The target is a bacterial restriction endonuclease domain-containing protein.

Target sequence: MIEMVKVKIPVRLRGISFENVWAEQLTDGIARIKNIPCYSSKYKYMDVVSFDPETLIIQYMVVEGGYTRPRYIQSTRDPQLELEYWFDKGYLIEFYSRNMYGVCRKRNREEWKRDKEINWRTDLPANCINIYEEASNNGNP

Starting nanobody, numbered sequentially along the chain: EVQLVESGGGLVQTGDSLRLSCAASGSGYLFSDVAWFRQAPGKQRELVARVTANGEAEYADFAKVRFTISRDTAKQTVYLQMSSLRPEDTAVYYCAVLTASYDYWGQGTQVTVSS

All structures and binding effects here are computed rather than measured, and may be mistaken.

Is L30R+S32Q an upgrade over the starting design? In CDR1, L30 has no steady contact, while S32 hydrogen-bonds to the backbone of target F95.

Prediction: Yes, and it becomes the working design. R30 forms a salt bridge with target E84, and binder F31 gains packing on target E84, F87 and I93. Q32 only grazes the target. The charge pair and added packing probably help, though neither substitution is tested alone.

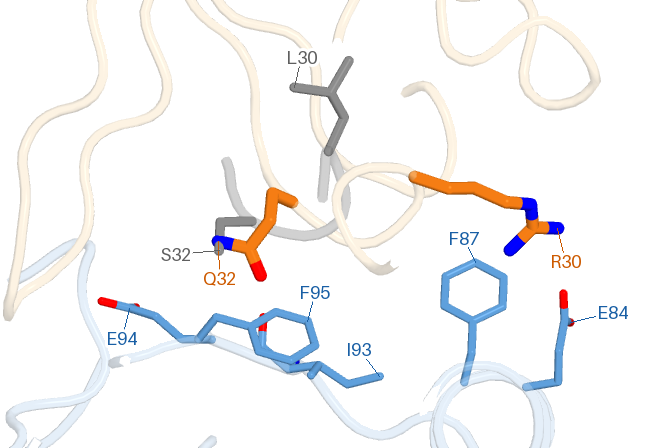
L30R+S32Q near target E84, F87 and F95, with old side chains gray, new ones orange and target residues blue. In every panel, a dashed line is a polar contact in that particular model; the text counts only contacts that most of the models share.

Consider A53Y+T99I. Does it raise, lower or preserve binding? A53 in CDR2 brushes target F87, and T99 in CDR3 rests against target E94.

Prediction: It lowers binding. Y53 packs on target F87 and L92, and I99 on E94 and Y96, while binder S101 loses Y96. These contacts do not clearly explain the decline.

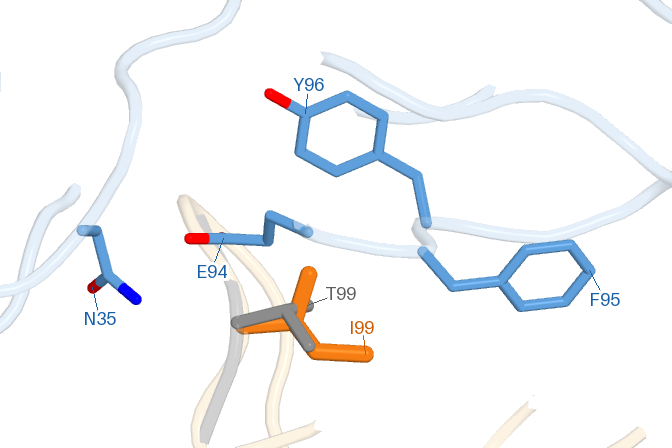
T99I beside target E94, F95 and Y96.

What consequence does Y59A+L98F have for binding? Y59 in CDR2 grazes target I2. L98 in CDR3 packs against target W22, and its backbone hydrogen-bonds to N35.

Prediction: Binding becomes much weaker, and the variant cannot be placed confidently on the target. Phenylalanine may be too bulky beside W22, but Y59A could also contribute.

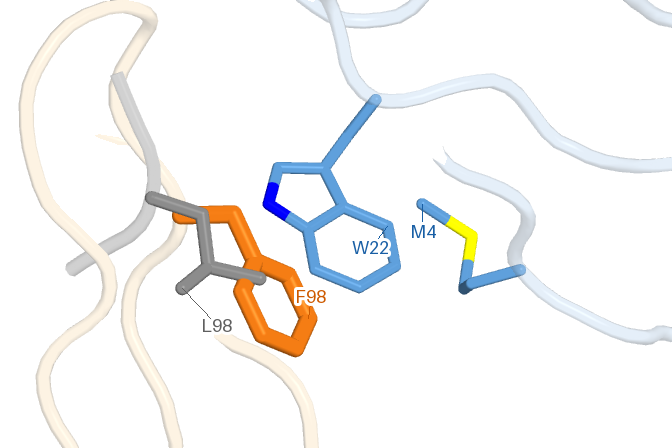
L98F beside target M4 and W22.

Is N54R an upgrade over the working design? N54 in CDR2 lies against target F87.

Prediction: Yes, and it is carried forward. R54 hydrogen-bonds to the backbone of target F87 and Y91 and packs on F87 and G90. Arginine's length probably lets it reach backbone oxygens that asparagine cannot.

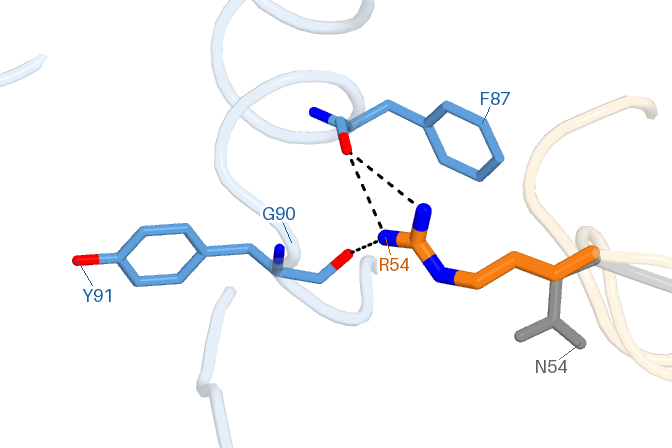
N54R with target F87, G90 and Y91.

Consider D103A. Does binding rise, fall or hold? D103 in CDR3 forms a salt bridge with target K6, and both hydrogen-bonds to and packs against W22.

Prediction: It falls sharply. A103 keeps only a faint touch on W22. A methyl group offers neither charge nor a hydrogen-bond acceptor, which likely explains the loss.

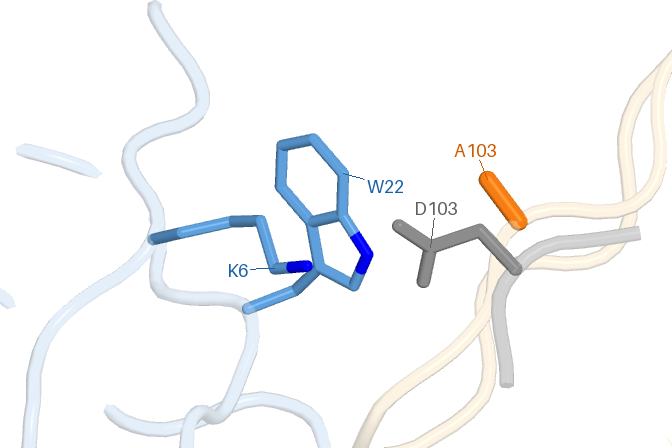
D103A beside target K6 and W22.

What does T99R+S101G do to binding? In CDR3, T99 packs on target E94 and S101 on target Y96.

Prediction: Binding becomes stronger, and both substitutions join the working design. The pose shifts, and the backbones of R99 and G101 hydrogen-bond to target K6. R99 also bonds to the backbone of target F95 and Y96 and packs on F95. Glycine's flexibility may help the loop settle, but the credit cannot be divided.

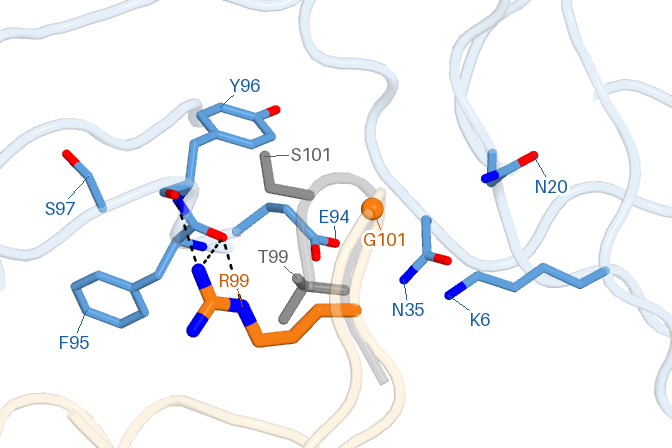
T99R+S101G among target K6, N20, E94, F95 and Y96.

Is L98F+R99E an upgrade? L98 sits on target W22 and bonds to N35 through its backbone, while R99 bonds to target K6, F95 and Y96.

Prediction: No, it is a steep downgrade, with no reliable binding arrangement. Both variants containing L98F fare this way, casting suspicion on the larger ring, although E99 might also be repelled by target E94.

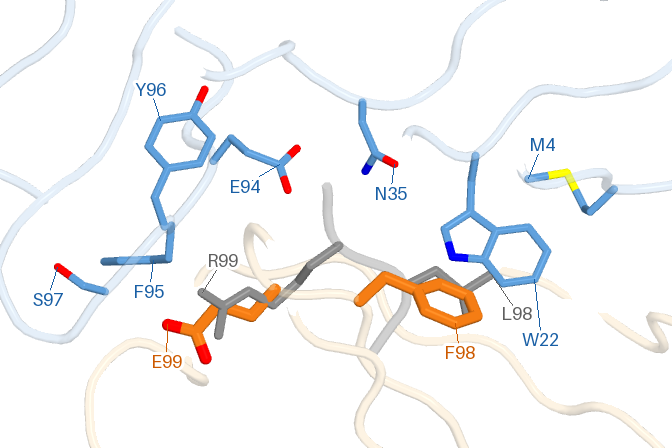
L98F+R99E laid onto the earlier design's pose, near target W22, N35 and E94.

Consider R50I+R99Y. Does it raise, lower or preserve binding? R50 in CDR2 packs against target K34 despite their like charges, and R99 hydrogen-bonds to target K6, F95 and Y96.

Prediction: It lowers binding. I50 has no lasting contact, and Y99 packs on target E94 and F95 without those hydrogen bonds. Binder G101 loses its bond to K6, and binder F31 and Q32 lose F95. These losses seem to outweigh any relief from charge repulsion.

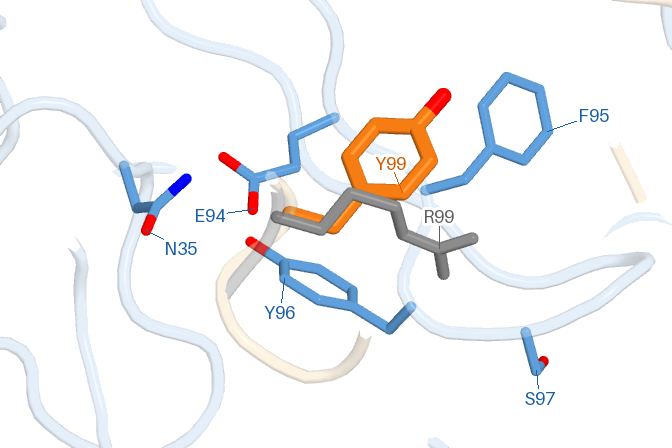
R99Y beside target E94, F95 and Y96.

What consequence does Y59S+Y102P have? Y59 only skims target I2, and Y102 in CDR3 has no consistent contact.

Prediction: Binding becomes stronger, so this is the new working design. S59 still skims I2, P102 grazes target K6, and binder F31 loses its packing on F95. The contacts do not explain the gain, though proline might stiffen CDR3 in a useful shape.

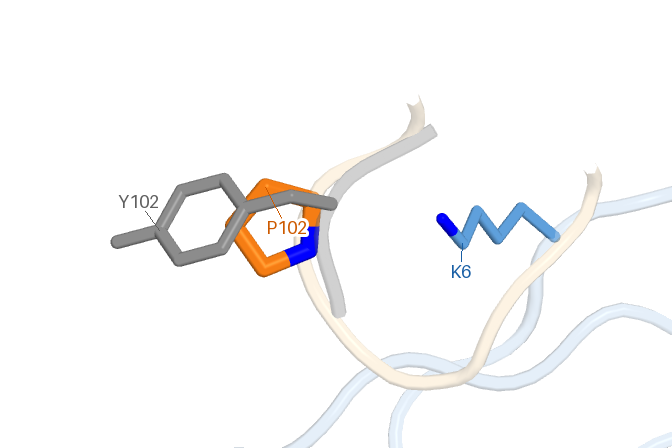
Y102P near target K6.

Is A53L an upgrade over the working design? A53 now packs against target F87.

Prediction: No, it is a large downgrade. L53 touches target L83 and F87, but the pose shifts. Binder R30 loses its salt bridge to E84, and binder F31 loses L83 and E84. The extra bulk probably displaces CDR1 from this helix, consistent with the decline of the A53Y variant.

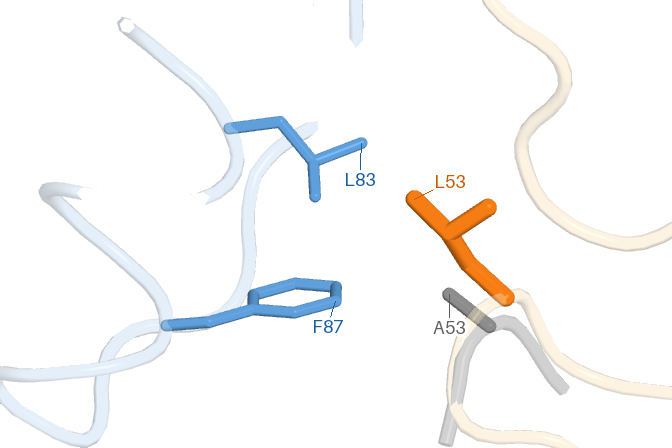
A53L against target L83 and F87.

Consider R99S. Does binding rise, fall or hold? R99 bonds to the backbone of target F95 and Y96, and through its own backbone to target K6.

Prediction: It holds about level, and the working design retains R99. S99 keeps the K6 bond but lacks the other two. The backbone at this position may therefore matter more than the arginine side chain.

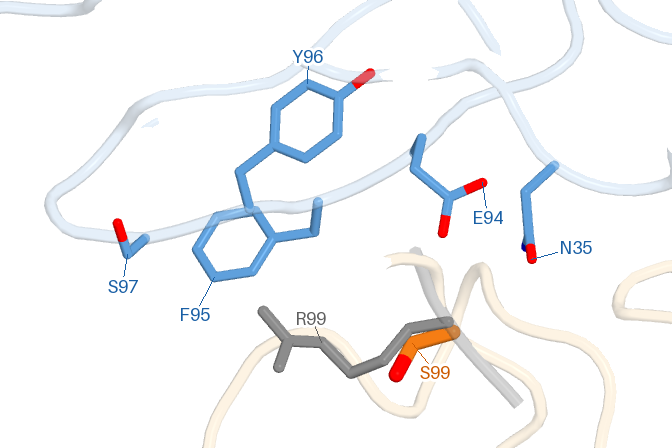
R99S near target E94, F95 and Y96.

How does S59D+D103L affect binding? S59 lightly touches target I2, while D103 engages target K6 and W22.

Prediction: Binding becomes far weaker, and the variant's placement is uncertain. Leucine cannot replace aspartate's salt bridge or hydrogen bond. That fits the D103A result, though S59D may share the blame.

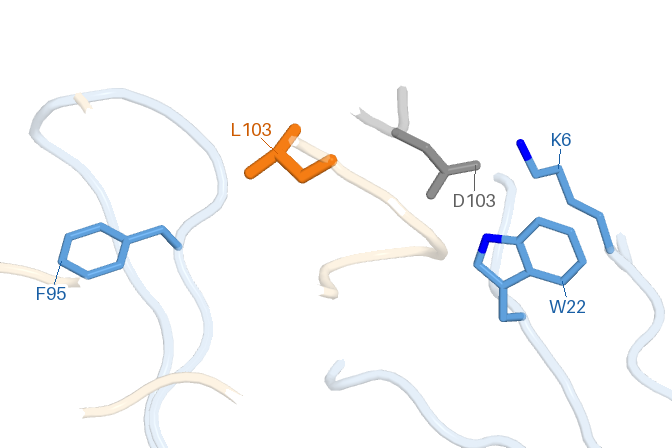
D103L near target K6, W22 and F95.

Is E58V+A100L an upgrade? E58 in CDR2 packs on target I2, close to the like-charged E24. A100 in CDR3 packs on target N35 and E94, with a backbone hydrogen bond to E94.

Prediction: No, it is a downgrade. V58 keeps I2, binder R50 gains a salt bridge with E24, and L100 additionally reaches target V21, C38 and Y96. However, binder R99 loses its backbone bond to K6, suggesting that leucine pushes the loop out of place.

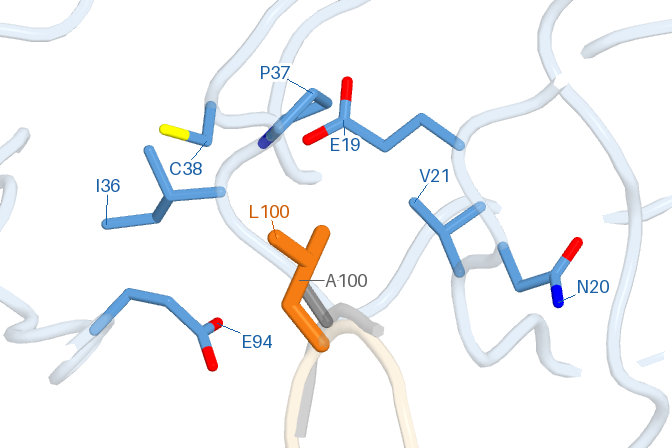
A100L among target V21, P37, C38 and E94.

Consider A100M. Does it raise, lower or preserve binding? The small A100 rests against target N35 and E94.

Prediction: It lowers binding. M100 adds contacts with target E19, V21, P37 and Y96, but binder G101 loses a backbone-to-backbone hydrogen bond with target N20. As with leucine, extra packing appears to come at the expense of the loop's backbone bonds.

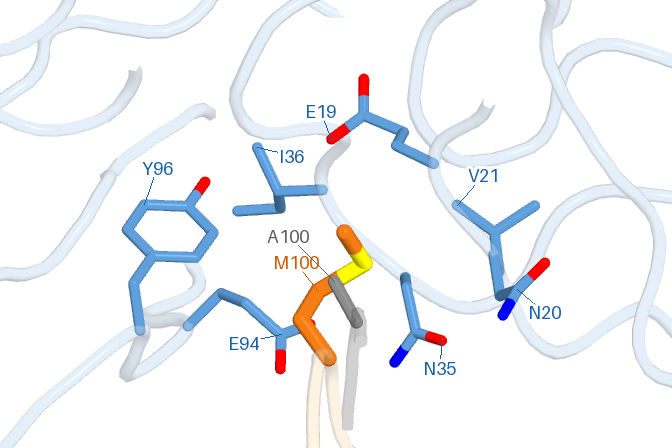
A100M among target E19, N20, V21 and Y96.

What consequence does S27F+R30G have for binding? In CDR1, S27 brushes target F95, and R30 pairs with target E84.

Prediction: Binding becomes much weaker. F27 packs on target P79, F95, S97 and R98, but G30 cannot form the salt bridge. The pose shifts, separating binder F31 from E84, Q32 from F95 and R54 from G90. The missing charge, the added ring or both could be responsible.

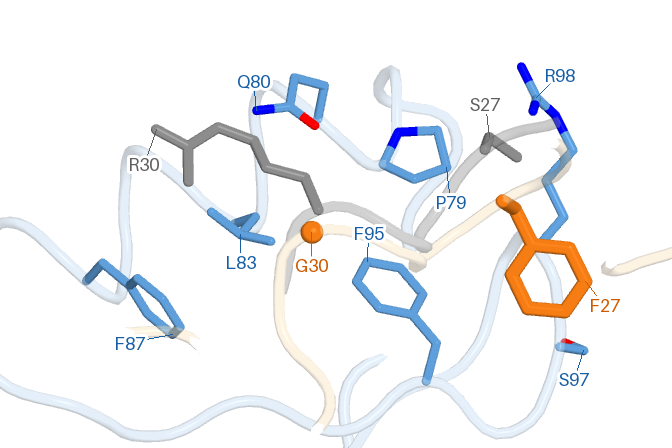
S27F+R30G near target P79, L83, F87 and F95.

The best design overall carries L30R+S32Q+N54R+Y59S+T99R+S101G+Y102P. It has a confidently modelled interface and is predicted to bind far better than the starting nanobody.

Final sequence: EVQLVESGGGLVQTGDSLRLSCAASGSGYRFQDVAWFRQAPGKQRELVARVTARGEAESADFAKVRFTISRDTAKQTVYLQMSSLRPEDTAVYYCAVLRAGPDYWGQGTQVTVSS

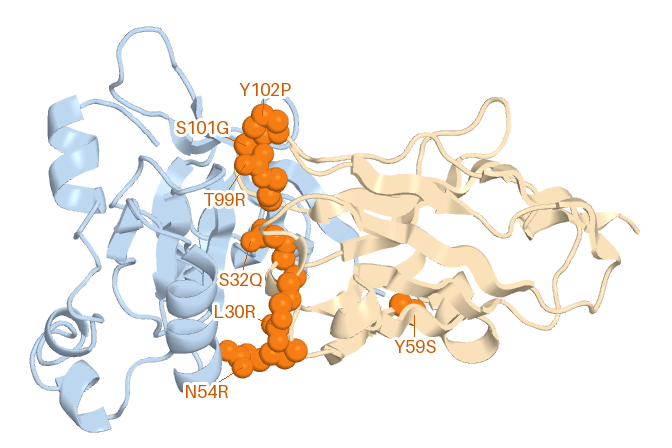
The final complex, with the target pale blue, the binder pale orange and side chains that differ from the start as orange spheres.

On this target, the predictions favor a positive charge at binder position 30 facing target E84, with the aromatic F31 packed against target L83, F87 and I93. In CDR2, they favor a small residue at 53 and a long hydrogen-bond donor at 54 that reaches the target backbone at F87 and Y91.

In CDR3, they favor aspartate at 103 for target K6 and W22, leucine at 98 against W22, and alanine at 100. The best design also has glycine at 101 and proline at 102, though neither is tested alone, while position 99 accepts arginine or serine. Avoid a nonpolar residue at 103, added bulk at 53 or 100, and probably phenylalanine at 98. Extra packing is not expected to help when it costs the E84 salt bridge or CDR3's backbone bonds to target K6 and N20.